Scientist: The surface our nanobody covers on this bacterial flagellar FlbD family protein is a strand and a neighboring helix.

The target sequence is MIKLTRLNGSELYLNQDLIKSIEEKPDTTIELINGDRILVREQPDEIIDRIIAFRLRIVRLAGGDAQTTQSNVKSTNSFSFFPYF

The starting binder is QVQLQESGGGLVQAGGSLRLSCAASGRTDSLLITGWFRQAPGKEREFVATVLWEFGIFVYADFVKGRFTLSRDNAKNMVYLQMNSLKPEDTAVYYCGAKTSHSSLKDSASYDYWGQGTQVTVSS

Structure prediction before any mutation:
């Protein structure tokens, strides 16, 4: 799940696997695989960054690099220092 | 090494349709993003649409407004741009670009590979 913001400011949690497309109309429009459309305040790049960040946490990247998709970087630290890594 | 080859450009009247194709060959397993940009004379290369291969997500520029539809064939490493309701202002060279990172989807400078381009001309 990624957290997004509706146009009215309310929070929305979305399963990113349901996303079909993102459009840059005056407001960002997310089209779901079922054809539903959701307007959000976030820009497309922000949405993609949140999807990538969620994927990285699931994969439990070695070395704990917070900024990158470079999941191949070897780390000498053990899982005991990273809760679910 | 990745090579990209565009096809499907041409001359069409306003309101018409064209379908562009981008074929990727070589070491395509490292590509994370493939998409379309366009460049009119005297202008900078402009983002049109892209697909994020890992997620199956399509991203479209504002000016597309539902007129263009991106699709893909994973098995053939093909990306297609169906362009409908074409306008004279859509006249440009359309480039297929691809990259090995997810950042900066709309920034042409971040793309690692480019095709040679295909001319689209829309007459009024």
């Amino acid at each position: 799940m990624i957290k997004l913001t509706r146009l009215n400011g309310s929070e929305l949690y979305l399963n990113q696997d349901l996303i079909k497309s993102i459009e840059e109309k005056p407001d960002t429009t997310i089209e779901l695989i079922n054809g539903d459309r959701i307007l959000v305040r976030e820009q497309p790049d922000e949405i993609i960054d949140r999807i990538i960040a969620f994927r990285l946490r699931i994969v439990r990247l070695a070395g704990g690099d917070a900024q990158t998709t470079q999941s191949n970087v070897k780390s000498t630290n053990s899982f005991s220092f990273f809760p679910y890594f | 090494q990745v090579q990209l080859q565009e096809s499907g450009g041409g001359l069409v009247q306003a309101g018409g349709s064209l379908r562009l194709s981008c074929a990727a060959s070589g070491r395509t397993d490292s590509l994370l993003i493939t998409g379309w940009f366009r460049q009119a004379p005297g202008k900078e290369r402009e983002f049109v649409a892209t697909v994020l291969w890992e997620f199956g997500i399509f991203v479209y520029a504002d000016f597309v407004k539902g007129r263009f539809t991106l699709s893909r064939d994973n098995a053939k490493n093909m990306v297609y741009l169906q362009m409908n309701s074409l306008k004279p202002e859509d006249t440009a060279v359309y480039y297929c670009g691809a990259k090995t990172s997810h950042s900066s989807l709309k920034d042409s400078a971040s793309y690692d590979y480019w095709g040679q381009g295909t001319q689209v001309t829309v007459s009024s």

Colleague: Every structure and binding effect here is computed, not measured. Numbering is sequential along each chain, with no antibody scheme. Each mutant is made from, and compared with, the best design so far, and only improvements carry forward.

Scientist: Take Leu52Ile, Gly56Asp, Val59Trp and His102Ile. The old residues touch target Ile48, Lys20 (barely), Pro44 and Ile52, respectively. What happens to binding?

Colleague: It is predicted to fall sharply. No reliable pose emerges, so no single mutation can be blamed.

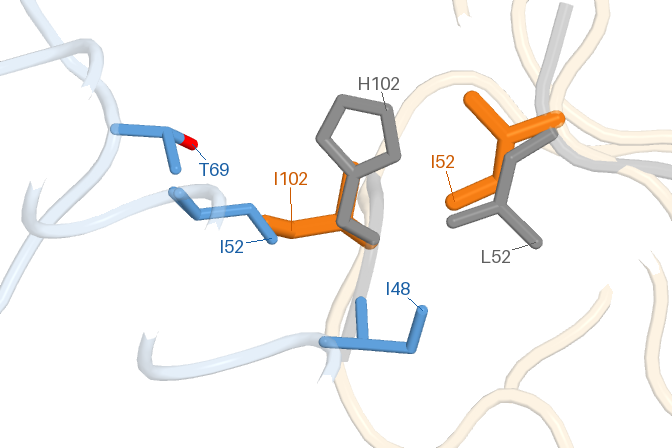
His102Ile and Leu52Ile are overlaid on the earlier pose, old side chains gray and new orange, with target Ile48, Ile52 and Thr69 blue. Only one of the repeated predictions is pictured each time, with dashes for its possible hydrogen bonds; the discussion ignores those that don't recur across predictions.

Scientist: With Asp29Phe and Phe58Val, which direction does binding move? Binder Asp29 has no steady contact; Phe58 rests on target Ser21 and pairs its backbone with Lys20 and Ile22.

Colleague: Downward, in the prediction. Val58 keeps the pairing but loses Ser21, and some binder contacts with target Glu24 and Lys25 disappear, perhaps loosening that end of the strand.

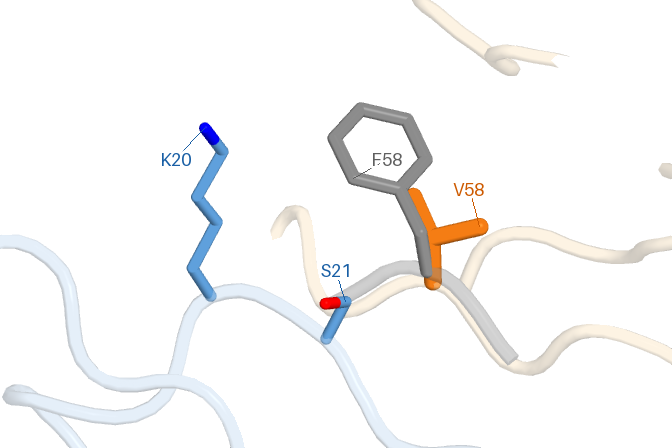
Phe58Val is shown with target Lys20 and Ser21.

Scientist: Binder Phe55 lies against target Ile51, Ile52 and Arg55. Does Phe55Trp, with Phe58Leu beside target Ser21, bind more poorly or not?

Colleague: Predicted binding is comparable. Both replacements keep the old contacts, suggesting that other sizable hydrophobic side chains can serve.

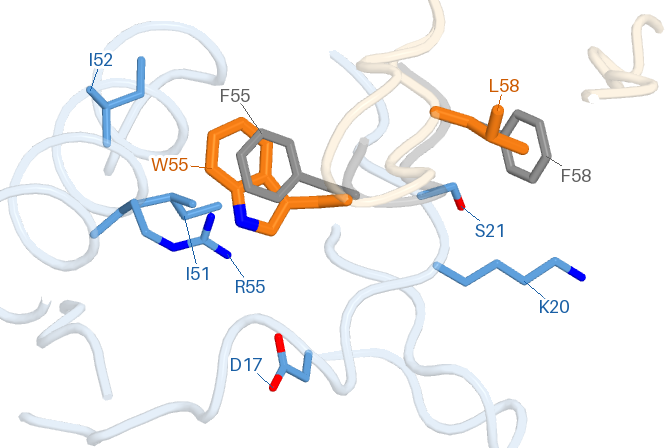
Phe55Trp and Phe58Leu appear with target Ser21, Ile51, Ile52 and Arg55.

Scientist: What happens with Leu105Ile and Lys106Arg? Leu105 touches target Ile48, and Lys106 forms a salt bridge with target Glu24.

Colleague: Binding is expected to stay put. Those contacts persist, and Arg106 adds a salt bridge to target Asp45 without evident benefit.

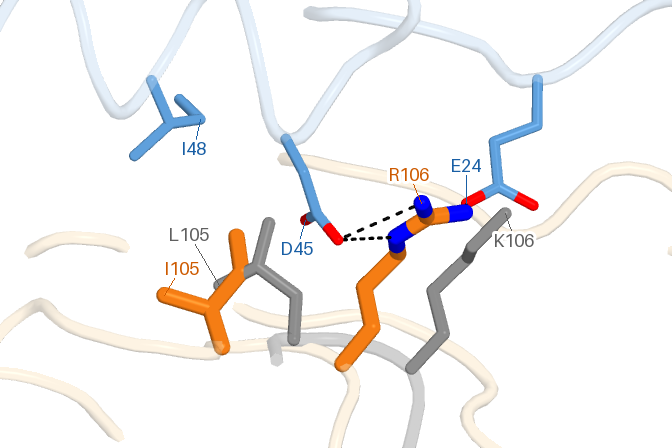
Lys106Arg and Leu105Ile appear with target Glu24, Asp45 and Ile48.

Scientist: Leu52Ile, Glu54Lys, Phe55Met and Val59Ile alter Glu54's salt bridge to target Arg55 and the packing on target Pro44 and the helix isoleucines. Which way does binding go?

Colleague: Far downward, as modelled, with no dependable pose. Lysine may repel Arg55, though its effect isn't isolated.

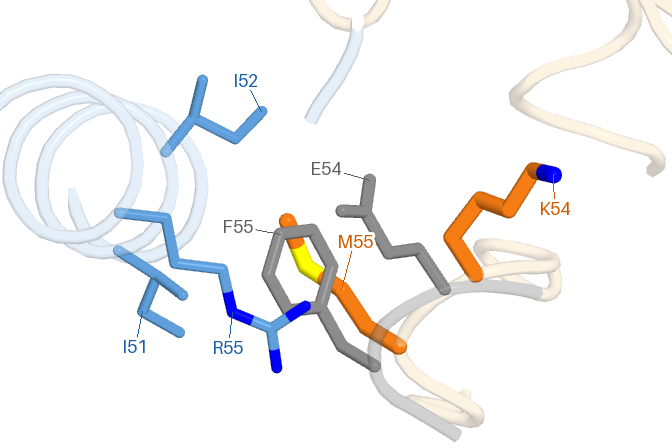
Phe55Met and Glu54Lys appear with target Ile51, Ile52 and Arg55.

Scientist: Phe58Leu and Val59Tyr replace residues lying on target Ser21 and Pro44. Is binding weaker or not?

Colleague: It is predicted to be weaker, and the pose is uncertain. Leu58 is tolerated alongside Trp55, so I suspect tyrosine is too bulky for valine's space.

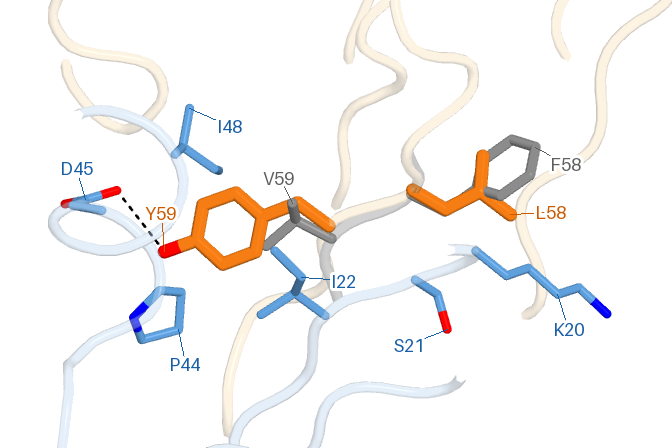
Phe58Leu and Val59Tyr appear with target Ser21, Ile22, Pro44 and Ile48.

Scientist: What about His102Tyr and Ser103Gly? His102 touches target Ile52, while Ser103 has no lasting partner.

Colleague: Computed binding stays about level, though the pose shifts. Tyr102 still meets Ile52, one ring apparently standing in for another, and Gly103 grazes target Asp45.

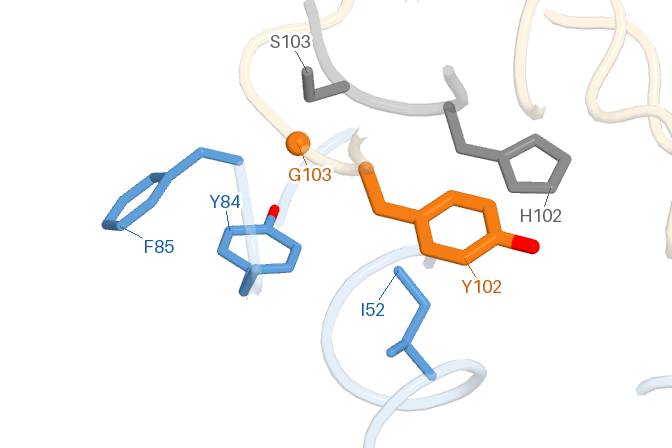
His102Tyr and Ser103Gly appear with target Ile52, Tyr84 and Phe85.

Scientist: Now take Asp29Phe, Phe58Val, Lys99Met and Ser101Arg. Of the old residues, only Phe58 steadily touches the target, along its strand. Where does binding move?

Colleague: Far upward in the prediction, making this the best design so far. Val58 keeps the backbone pairing, and the other three make no steady contact. The pose shifts: binder Leu32 reaches target Ile52 and binder His102 hydrogen-bonds to target Asp45, while binder Leu52 and Phe55 ease off target Ile48 and Ile52. Since the first two mutations do worse alone, Lys99Met, Ser101Arg or both may help by reshaping the CDR3 loop.

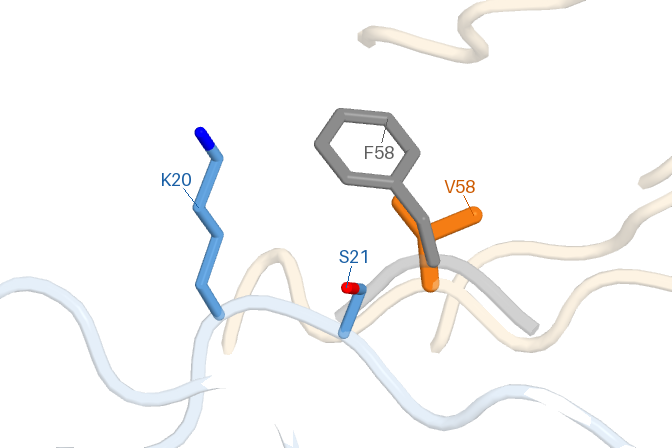
Phe58Val is drawn with target Lys20 and Ser21.

Scientist: On that design, consider Leu52Phe, Phe55Asn, Gly56Val and Val59Ile. Leu52 and Gly56 only brush the target; Phe55 covers its Ile51 and Arg55, and Val59 its Ile22, Pro44 and Ile48. Is binding poorer or not?

Colleague: Much poorer, by prediction, with no settled pose. Small, polar asparagine probably cannot replace the ring's packing, though the other mutations may contribute.

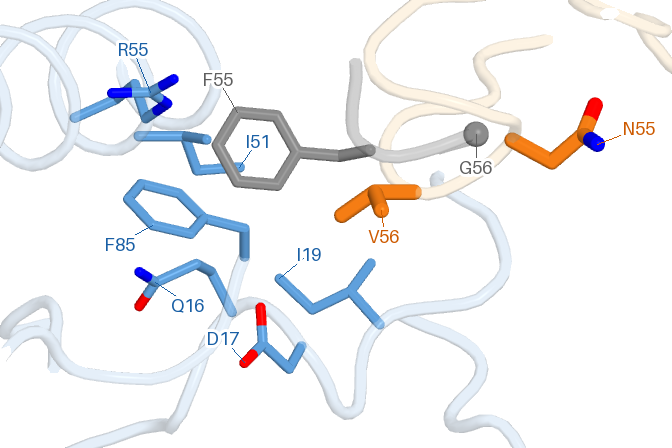
Phe55Asn and Gly56Val are overlaid on the earlier pose with target Ile19, Ile51 and Arg55.

Scientist: What happens with Leu32Gly, Glu54Lys, His102Phe and Ser103Phe? Leu32 touches target Ile52, Glu54 pairs with target Arg55, His102 hydrogen-bonds to target Asp45 and Asp49, and Ser103 skims Asp45.

Colleague: Expected binding drops steeply, and no pose is trustworthy. Phenylalanine cannot supply histidine's hydrogen bonds, glycine has no side chain to pack and lysine reverses a charge; any could matter.

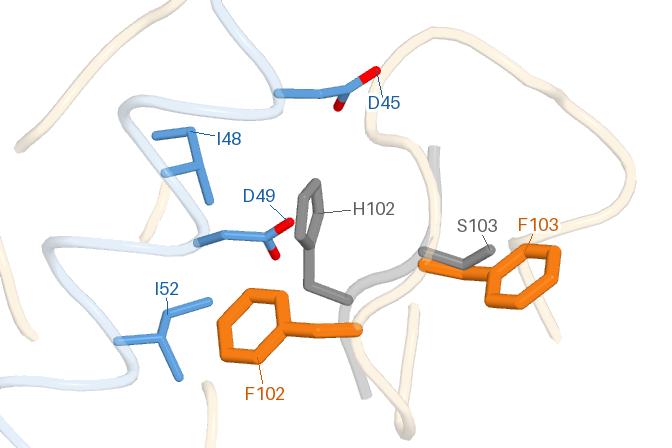
His102Phe and Ser103Phe are overlaid on the earlier pose with target Asp45, Ile48, Asp49 and Ile52.

Scientist: Next come Gly56Glu, Ile57Ala, Ser104Val and Leu105Phe. Gly56 grazes target Lys20, Ile57 contacts target Ile19 and Ile22, and Ser104 and the Leu105 backbone hydrogen-bond to target Asp45. Which direction?

Colleague: Steeply downward, as computed, with the pose unresolved. Alanine may leave a hydrophobic gap, and valine lacks serine's hydroxyl.

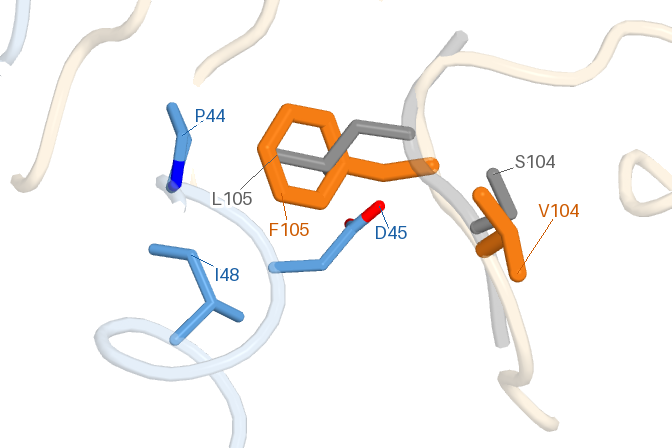
Leu105Phe and Ser104Val are overlaid on the earlier pose with target Pro44, Asp45 and Ile48.

Scientist: Leu32Tyr changes the residue on target Ile52, and Phe55Ile the one on target Ile51 and Arg55. Would you expect weaker binding or not?

Colleague: The prediction is far weaker. Tyr32 retains Ile52, but Ile55 loses Ile51, and binder Glu54 stops packing against Arg55. Isoleucine may lack the ring's reach.

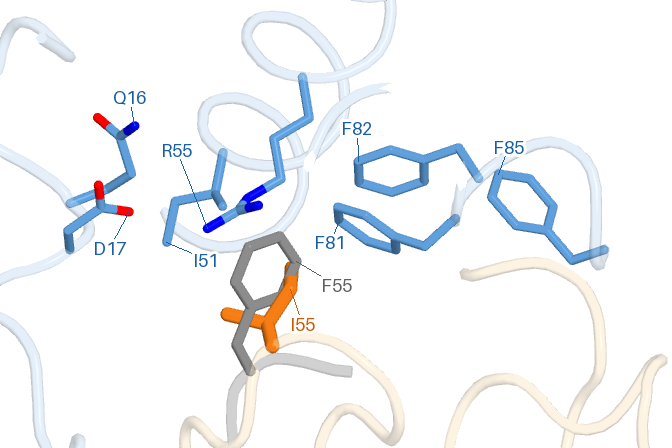
Phe55Ile appears with target Gln16, Ile51 and Arg55.

Scientist: What do Leu32Phe, Ile33Gly, Ser104Thr and Leu105Asn do? Leu32 meets target Ile52, Ile33 brushes target Ile48, and the other two hold target Asp45.

Colleague: Modelled binding falls a long way. Without a credible pose, contacts cannot explain it, although glycine might loosen the CDR1 loop.

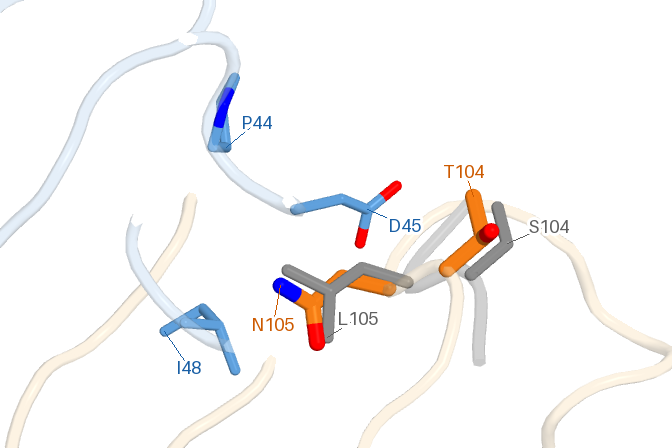
Leu105Asn and Ser104Thr are overlaid on the earlier pose with target Pro44, Asp45 and Ile48.

Scientist: Phe55Val and Gly56Tyr replace the ring on target Ile51 and Arg55 and the glycine near target Lys20. Which way does binding move?

Colleague: Sharply downward, in the model. Val55 keeps only Arg55, and Tyr56 just skims target Ile19 and Lys20. As with isoleucine, losing Ile51 is a plausible cause.

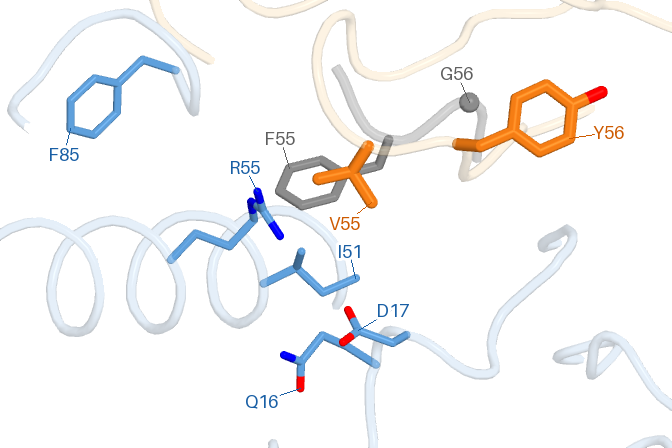
Phe55Val and Gly56Tyr appear with target Gln16, Ile51 and Arg55.

Scientist: Phe55Arg replaces that same ring, alongside Leu52Ile, where leucine lightly touches target Ile48 and Ile51. Does this mutant bind more poorly or not?

Colleague: It is predicted to bind far more poorly, with no clear pose. Arginine would bring positive charge beside target Arg55, which may be unfavorable.

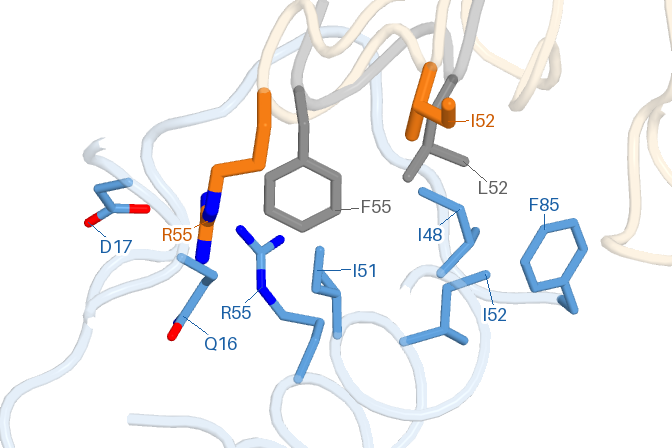
Phe55Arg and Leu52Ile appear with target Ile48, Ile51 and Arg55.

Scientist: What happens with Trp53Leu, Val58Pro, Arg101Val and Ser103Lys? Val58 pairs with target Lys20 and Ile22, Ser103 grazes target Asp45, and the others lack steady contacts.

Colleague: Computed binding goes down. Pro58 touches target Ser21 and keeps the Ile22 bond but loses that to Lys20. Proline has no backbone amide hydrogen to donate, which probably contributes.

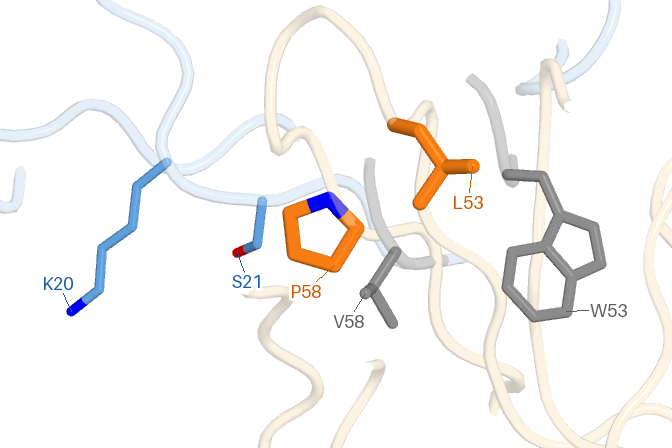
Val58Pro and Trp53Leu appear with target Lys20 and Ser21.

Scientist: Consider Val59Lys and Ser104Leu. Val59 sits among target Ile22, Pro44 and Ile48, and Ser104 bonds to target Asp45. Where does binding go?

Colleague: Far downward, by prediction, without a reliable pose. Burying a charge among hydrophobic residues and removing Asp45's hydroxyl partner could both be costly.

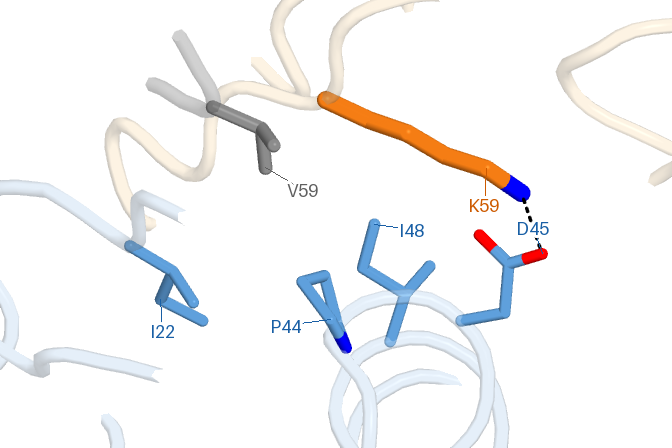
Val59Lys appears with target Ile22, Pro44, Asp45 and Ile48.

Scientist: Leu32Thr, Leu52Gly and Phe55Tyr change residues facing the target's helix isoleucines, and Val58Phe one paired with its strand. Is binding weaker or not?

Colleague: Much weaker, as modelled. Thr32 and Gly52 make no steady contact, Tyr55 scarcely reaches target Ile51 and Arg55, and Phe58 pairs with target Ile22 and Glu24, leaving Lys20. Reduced packing may let the binder slide.

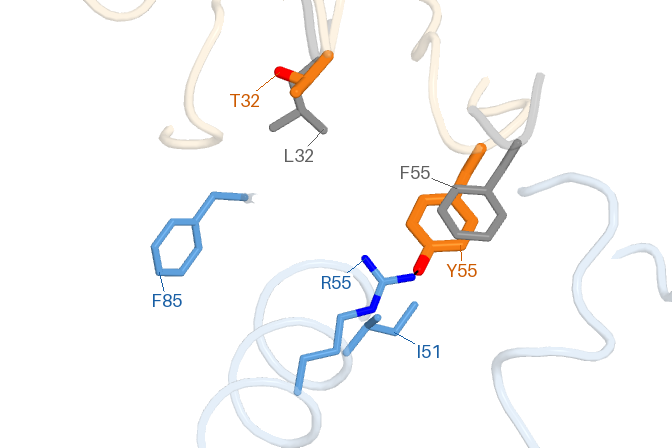
Phe55Tyr and Leu32Thr appear with target Ile51, Arg55 and Phe85, the old binder overlaid on the new pose.

Scientist: What happens with Ile33Met and Ser108Glu? Ile33 brushes target Ile48, and Ser108 has no steady contact.

Colleague: Predicted binding goes up, making this the best design so far. Met33 packs against Ile48, binder Phe55 gains target Gln16, and Glu108 finds no steady partner. Methionine's longer, flexible chain may fill a gap, though neither mutation is isolated.

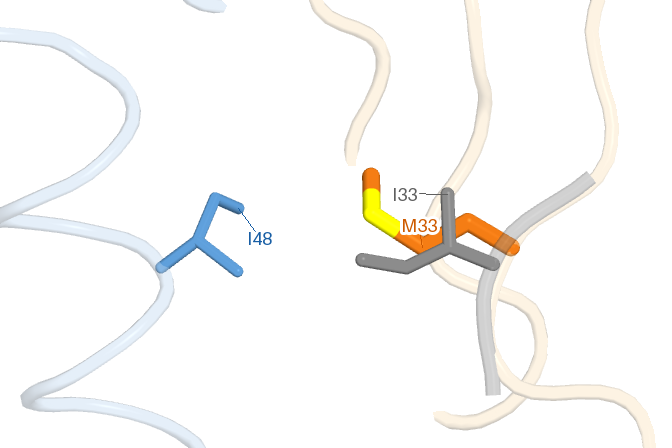
Ile33Met appears with target Ile48.

Scientist: Which design is best overall?

Colleague: That one, carrying Asp29Phe, Ile33Met, Phe58Val, Lys99Met, Ser101Arg and Ser108Glu. Its interface is confidently modelled, and its predicted binding is far better than the starting binder's.

Its sequence is QVQLQESGGGLVQAGGSLRLSCAASGRTFSLLMTGWFRQAPGKEREFVATVLWEFGIVVYADFVKGRFTLSRDNAKNMVYLQMNSLKPEDTAVYYCGAMTRHSSLKDEASYDYWGQGTQVTVSS

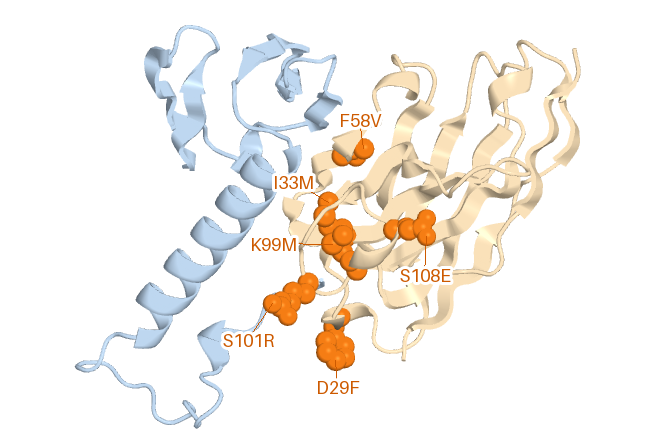
The final complex shows the target in pale blue and the binder in pale orange, with side chains that differ from the start as orange spheres.

Scientist: So what does this target want from a binder?

Colleague: Along its strand, the predictions favor backbone pairing from binder positions 58 and 60, hydrophobic Ile57, compact Val59, and a positive residue at 106 facing target Glu24. Over its helix isoleucines, they favor binder Leu32, Met33 and a large hydrophobic ring at 55. Its charged residues suit polar partners: binder Glu54 for target Arg55, and binder His102, Ser104 and the Leu105 backbone for target Asp45, with His102 also reaching Asp49.

In the binder, they disfavor proline at 58, bulk or charge at 59, smaller or charged residues at 55, and lysine at 54. Because the mutations come in groups, each of these preferences remains an inference.